# Side-chain swaps in a minibinder against a bacterial CRM domain-containing protein

The target is a bacterial CRM domain-containing protein: MTSSNADKKHLRRLGHNLKPVVTVAGNGLTENVTNEIERALTDHELIKIKLVAEDRDAKKALTNTICTGHNATLVQSIGHMLLIYRKAKTPDPRLSNLLR

The starting minibinder is: EEFDDEELDALADLIEYLREQGHRPRDLRREFMREMGIDPRDRSPRARRYRRMDERDLEEAIRELRERGRYRD

Modelled complex:
């Protein structure tokens, strides 16, 4: 499994039409938010998250926590949007944003 | 705070994508704000506060991309 620059560019193009699956706001990474992110990665592999943070440093810290905690690859982070990827062992072609 | 190189590369890729979709230069700012998670139709005080911050950050990023030759009005 590789996350080369060419792969990330392809994933960014797939991601532009995605709506965020969850918003991480002032309560941060609650148990409910964490469970939703994990479920979304398992189902869809490529997901978009809206981050409402106080500044760029807070956004970067949340981004690192999410990617490390869910073992996901950072594909894109601009503005309030985070696009992350984790390949499923057995992707469901009905749910995966790479296969649909 | 300024966009780092990875963020600038992502914005440049977004510019390429939006131009491929037929967006005109004047429409790109609206589409940037949408792709950055800014809803221009959300008039709540919270959304207005974030919009002002994001507009400033976007203008700085556009300035940087112009210096690198990756953006033209």

Nothing here is measured in a lab; every structure and every effect is a computed prediction.

## Y17S/E20D/D57E

If Y17S/E20D/D57E were made, binding would probably be compromised. In the starting binder, Tyr17 rests against target His16, while Glu20 and Asp57 form salt bridges with target Arg13 and Arg56. The mutant cannot be placed reliably. Losing a ring and shortening an acid may loosen the binder's first helix, but no single swap can be blamed.

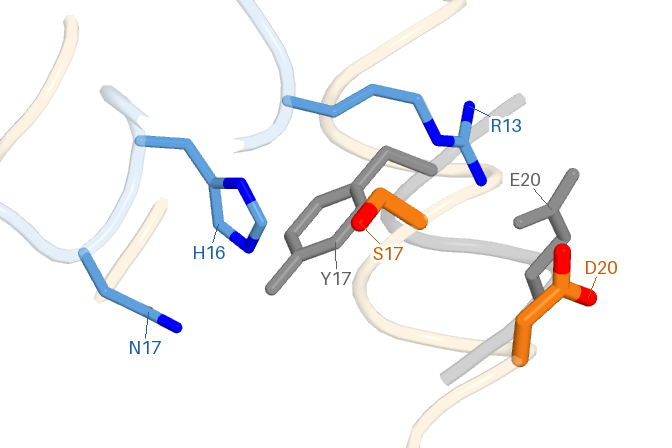
Y17S/E20D beside target Arg13, His16 and Asn17, with old side chains gray, new ones orange and target residues blue. Each close-up shows one of several predicted models, with close polar atoms joined by dashes; the discussion ignores those that don't recur across predictions.

## L11R/E35Y

For L11R/E35Y, the predicted call is far worse. Binder Leu11 originally lies against target Ile78, and binder Glu35 grazes target His16, Lys48 and Met81. No dependable pose emerges. Plausibly, arginine suits the nonpolar isoleucine poorly, or the nearby lysine favors an acid over tyrosine.

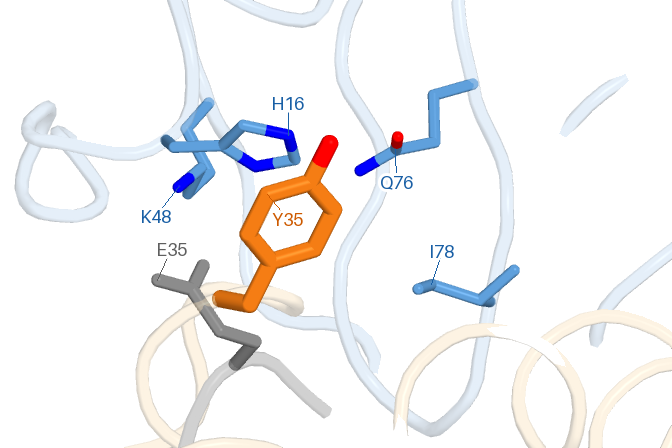
E35Y laid onto the earlier pose, with target His16, Lys48, Gln76 and Ile78.

## D54P

As a variant of the running best, D54P is predicted to bind about equally well. Binder Asp54 hydrogen-bonds to target His80, whereas proline finds no lasting partner. Binder Tyr50 also leaves that histidine, and target Arg56 trades binder Phe3 for a backbone bond from binder Glu2. The aspartate seems dispensable here, but the swap is not kept.

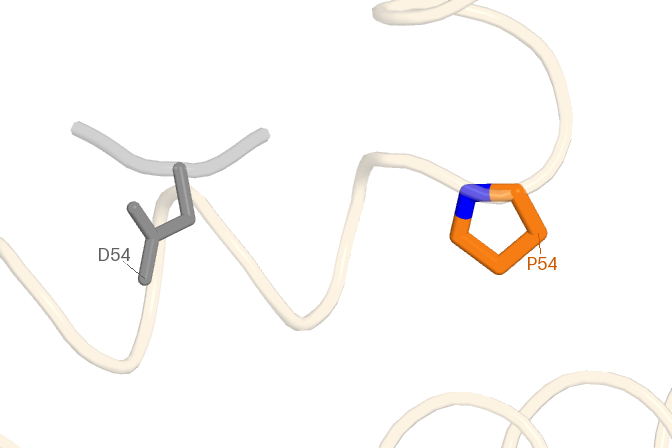
D54P, with the old binder laid onto the new pose and no target residue near enough to draw.

## L14K/E16N

The binder with L14K/E16N is expected to bind less avidly than the running best. The swaps remove the leucine touching target His16 and the acid paired with target Lys9, and the pose becomes uncertain. Both make the binder more positive, which probably suits this basic target helix badly.

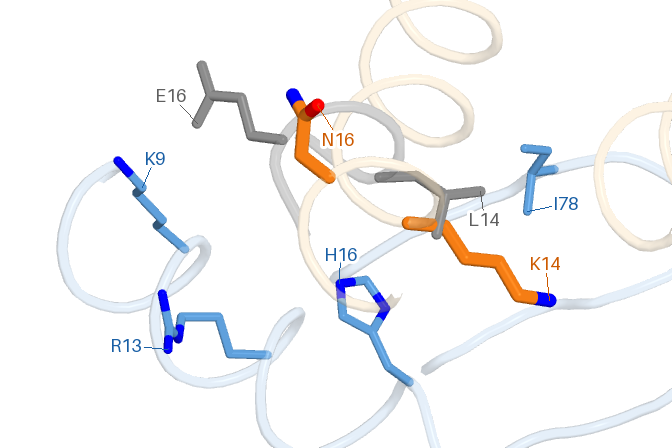
L14K/E16N with target Lys9, Arg13, His16 and Ile78.

## F3Y/E20I/G37R

With F3Y/E20I/G37R, binding would probably weaken. Beforehand, binder Phe3 leans on target Arg56, binder Glu20 pairs with target Arg13, and the backbone of binder Gly37 bonds to target Lys50. The mutant has no trustworthy placement, so a lost salt bridge and a crowded loop are only candidate causes.

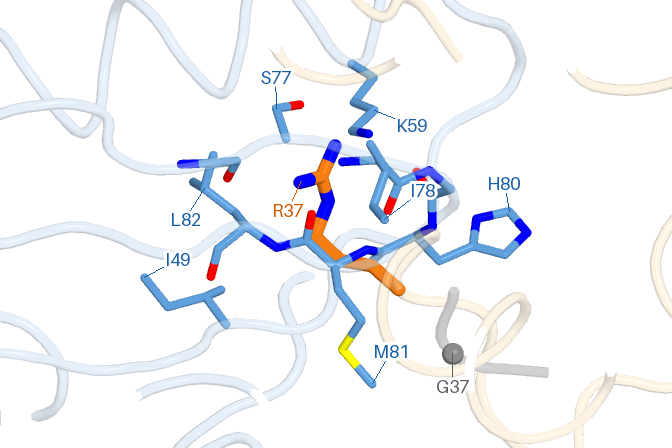
G37R laid onto the earlier pose, with target residues including Ile49, Lys59 and Gln76 through Leu82.

## L14F/I38V

The computed call on L14F/I38V is better. Binder Phe14 keeps leucine's contact with target His16, while Val38 gives up a faint one with target His80. Binder Ala10 and Phe32 now reach target Ile78, and binder Asp13 settles against target Arg12, although binder Met36 loses its bond to the target His80 backbone. The ring may seat the helices more snugly. Both swaps enter the running best.

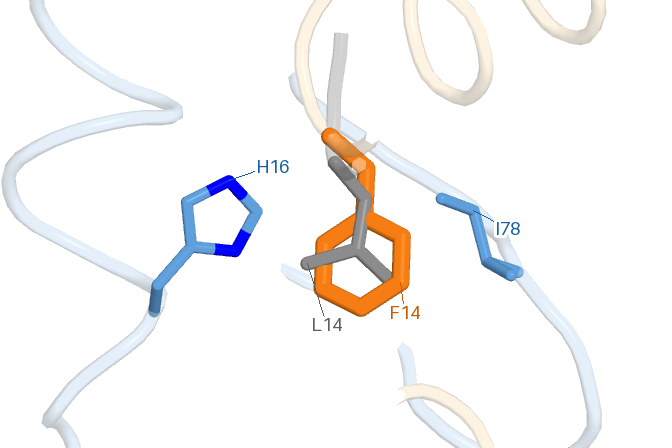
L14F with target His16 and Ile78.

## E35R/D54G

As a variant of the running best, E35R/D54G is a much weaker predicted binder. Binder Glu35 by now hydrogen-bonds to target His16 and pairs with target Lys48, while binder Asp54 engages target Gly79 and His80. The mutant finds no convincing pose. Since position 54 tolerates proline in the starting design, repulsion between arginine and the lysine is the likelier cause, though glycine could also loosen the helix.

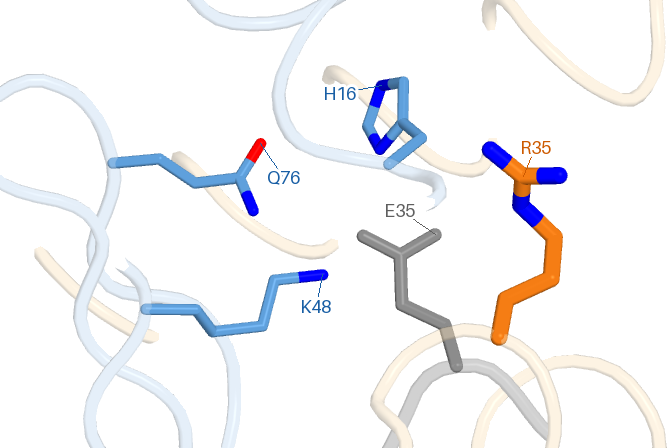
E35R laid onto the earlier pose, with target His16, Lys48 and Gln76.

## M36F

The binder with M36F is expected to bind far more avidly than the running best. Methionine lies along target Ile78 through Met81. Phenylalanine covers target Gln76, Ile78 and Met81 and restores the bond between backbones at His80. Binder Val38 gains target His80, and binder Tyr50 gains packing and a hydrogen bond with target Glu54. This lone swap earns the credit and is kept; a rigid ring probably fills the patch better than a flexible chain.

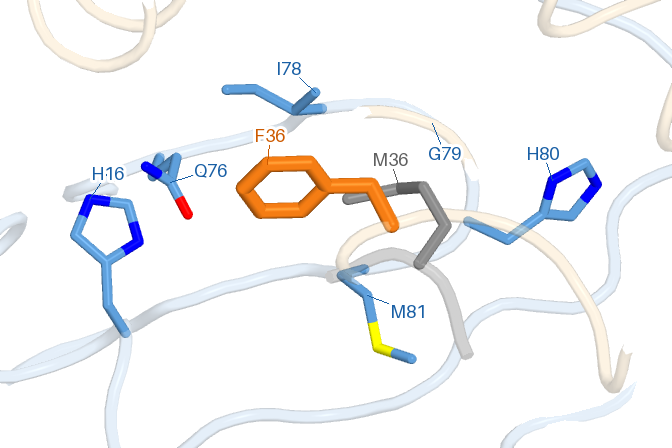
M36F with target Gln76, Ile78, His80 and Met81.

## R46E

If R46E were made, binding would probably suffer. Binder Arg46 pairs with target Glu54; glutamate instead reaches target Lys59, Gly79 and His80 as the binder shifts. New contacts form along its first helix, but binder Phe3, Phe36 and Tyr50 lose target Arg56, Met81 and Val52, respectively. The original charge pair seems to hold the binder in register.

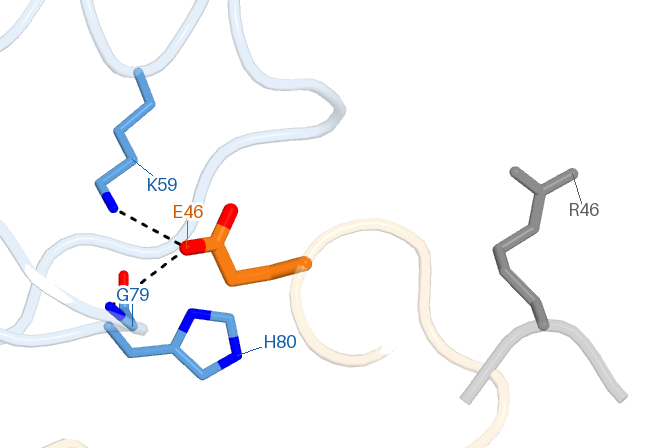
R46E with target Lys59, Gly79 and His80, the old binder laid onto the new pose.

## E1D/D57E

For E1D/D57E, the predicted call is better. Binder position 1 has no stable partner either way. Binder Asp57 merely rests against target Arg56, whereas the longer Glu57 pairs with target Lys59 and bonds to the target Gly79 backbone. Binder Met53 also gains target Glu54. Extra reach at 57 is the likely explanation, and both swaps carry forward.

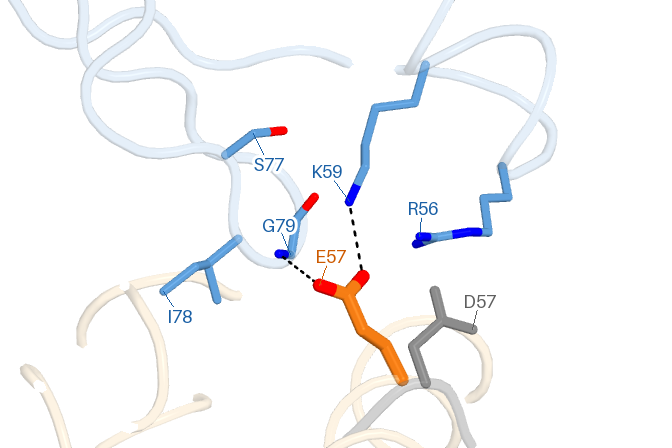
D57E with target Arg56, Lys59 and Gly79.

## F14W/F36A/E64L

Relative to the running best, F14W/F36A/E64L is modelled as a far weaker binder, with no reliable pose. Alanine cannot span target Gln76, Ile78 and Met81 as binder Phe36 does, and tryptophan may be too bulky beside target His16. Binder Glu64 has no regular target contact to lose. The missing ring at 36 is the leading suspect.

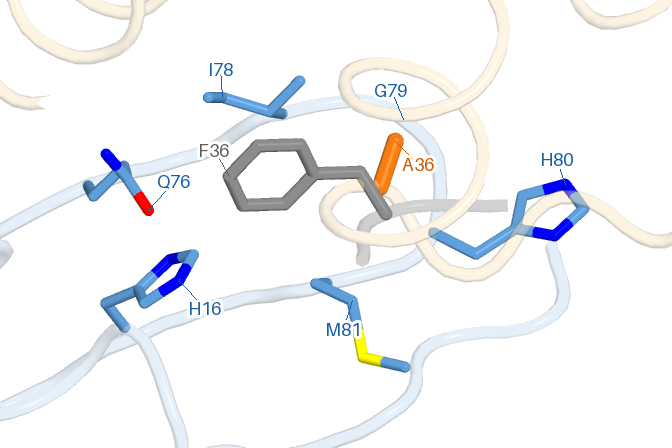
F36A with target Gln76, Ile78, His80 and Met81.

## E6D/L11F/M53Q

The binder with E6D/L11F/M53Q is expected to bind more avidly than the running best. Binder Asp6 gives up target Leu74 but pairs with target Arg12 as well as Lys8. Binder Phe11 sits against target Ile78, which leucine only brushes. Binder Gln53 exchanges packing on target Glu54 and Asp55 for a bond to the Glu54 backbone. These gains apparently outweigh some packing lost elsewhere, and all three swaps are kept.

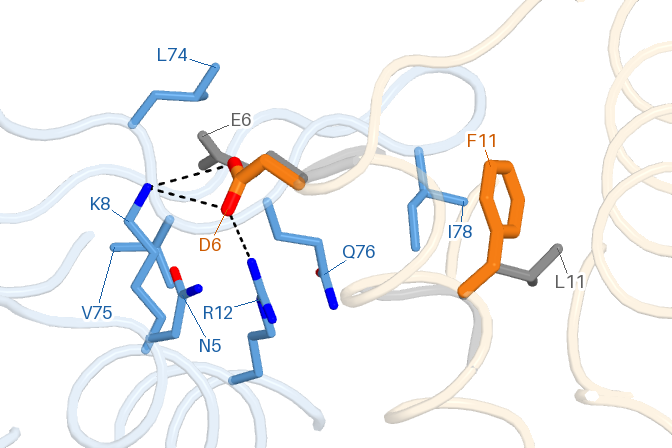
E6D/L11F with target Lys8, Arg12, Leu74 and Ile78.

## E7Y/A10V

With E7Y/A10V, binding would probably be badly compromised. Binder Glu7 bridges target Arg56 and Lys60, and tyrosine holds neither. Binder Val10 adds target Gln76 to alanine's contacts, yet binder Asp6 loses its salt bridges and Asp13 its packing against target Arg12. Added bulk seems a poor substitute for charge pairing here.

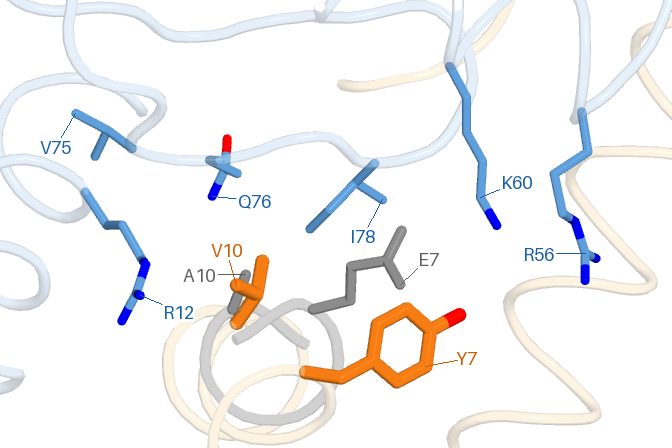
E7Y/A10V with target Arg12, Arg56, Lys60, Gln76 and Ile78.

## F36M/Q53M

The computed call on F36M/Q53M is far worse. Binder Met36 retains the backbone bond to target His80 but loses target Gln76 and Met81. Binder Met53 cannot supply glutamine's hydrogen bond to target Glu54. The result fits the earlier gain from phenylalanine, although both reversions may contribute.

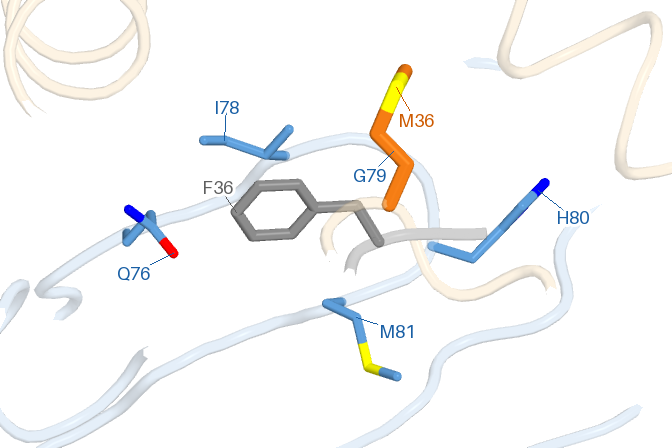
F36M with target Gln76 and Ile78 through Met81.

## D13S/Y50N/E57Y

As a variant of the running best, D13S/Y50N/E57Y is a much weaker predicted binder. Serine drops the salt bridges to target Lys9 and Arg12. Asparagine keeps target His80 but misses Val52 and Glu54. Binder Tyr57 leans on target Arg56 instead of bonding to Lys59 and Gly79. Each swap removes interactions, so the cost may be shared.

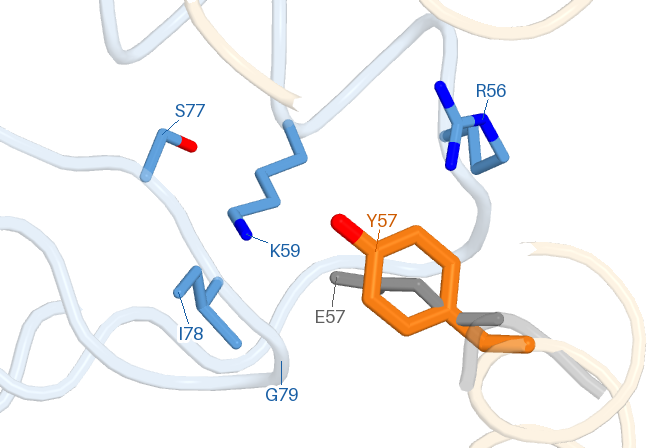
E57Y with target Arg56, Lys59 and Gly79.

## D9G/Q53I

The binder with D9G/Q53I is expected to bind far less avidly than the running best. Binder Asp9 only skims target Asn5 and Arg12, but glycine may destabilize its helix, and isoleucine forfeits the bond to target Glu54. The binder moves, and its Glu2 and Asp6 lose their salt bridges. New contacts elsewhere apparently fail to compensate.

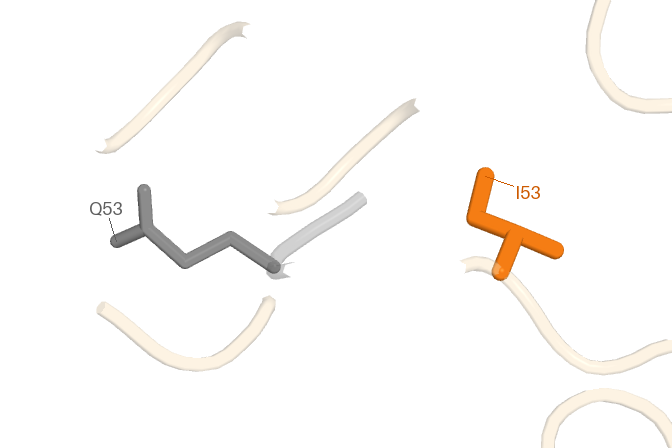
Q53I, with the old binder laid onto the new pose and no target residue near enough to draw.

## V38F/Q53E

If V38F/Q53E were made, binding would probably be little changed. Binder Phe38 extends valine's contact with target His80 to Lys50 and Val52, while binder Glu53 loses the bond to the target Glu54 backbone. A gain and a loss may cancel, or neither may matter much. The running best stands.

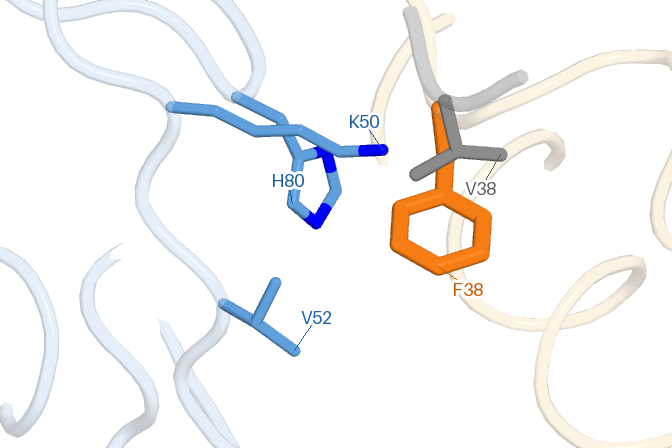
V38F with target Lys50, Val52 and His80.

## F36M/Y50Q

For F36M/Y50Q, the predicted call is worse. Binder Met36 touches target Ile78 through Met81 but misses Gln76. Binder Gln50 retains only target His80, losing Val52 and Glu54, and salt bridges to target Lys9 and Arg56 break elsewhere. Flexible chains probably cover this surface less well than rings.

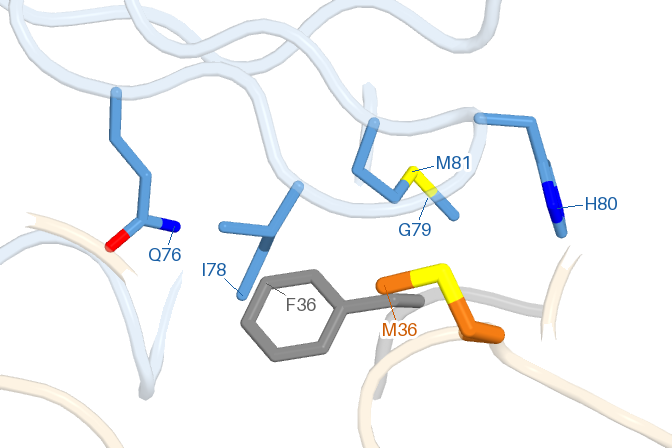
F36M beside target Gln76, Ile78, Gly79, His80 and Met81.

## E2D

As a variant of the running best, E2D is predicted to be about equally effective. Binder Asp2 keeps the backbone hydrogen bond to target Arg56 but loses the salt bridge and packing, suggesting that these add little. The swap is not kept.

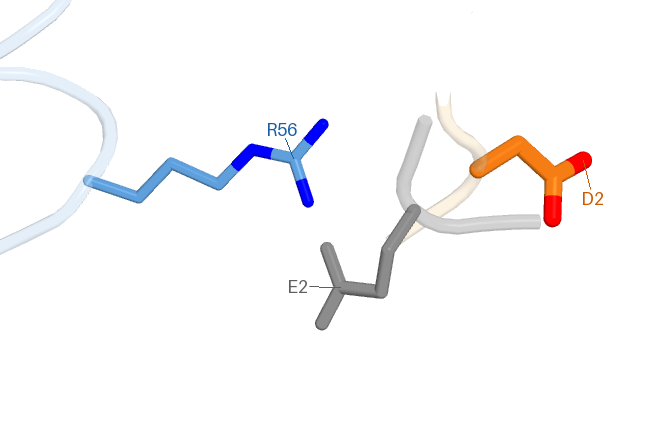
E2D with target Arg56.

## What this target wants

The overall best design carries E1D/E6D/L11F/L14F/M36F/I38V/M53Q/D57E and is predicted to bind far better than the start, with a confidently modelled interface.

Its sequence is: DEFDDDELDAFADFIEYLREQGHRPRDLRREFMREFGVDPRDRSPRARRYRRQDERELEEAIRELRERGRYRD

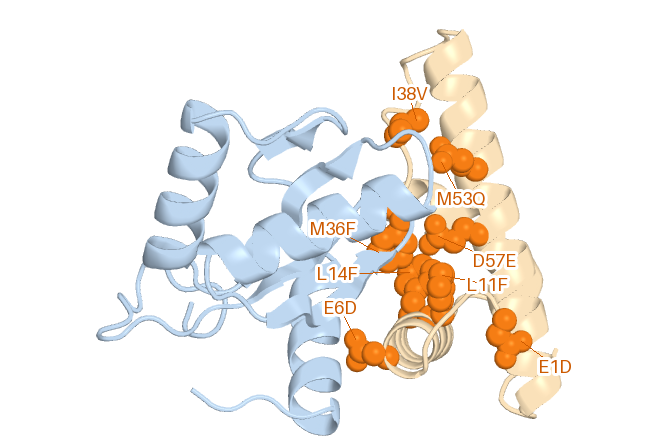
The final complex, with the target pale blue, the binder pale orange and side chains that differ from the start as orange spheres.

The predictions favor an aromatic center. The clearest case is binder Phe36, against target Gln76, Ile78 and Met81, with its backbone bonded to His80. Around it, binder Phe11 and Phe32 meet target Ile78, binder Phe14 and Tyr17 meet target His16, and binder Tyr50 spans target Val52, Glu54 and His80.

They also favor acids facing the target's basic residues: binder positions 6, 13, 16 and 20 along target Lys8, Lys9, Arg12 and Arg13, position 7 at target Arg56 and Lys60, position 35 at target Lys48, and a glutamate at 57 long enough to reach target Lys59. Target Glu54 instead calls for a positive partner, binder Arg46, and perhaps a hydrogen-bond donor at 53.

Binder positions 2 and 54 appear tolerant of the single swaps tried there. The predictions argue against giving up the ring at 36 or reversing the charge at 46. Less certainly, because these swaps come in groups, they also argue against positive side chains at 11, 14 or 35, glycine within helices, and removing the paired acids of the first helix.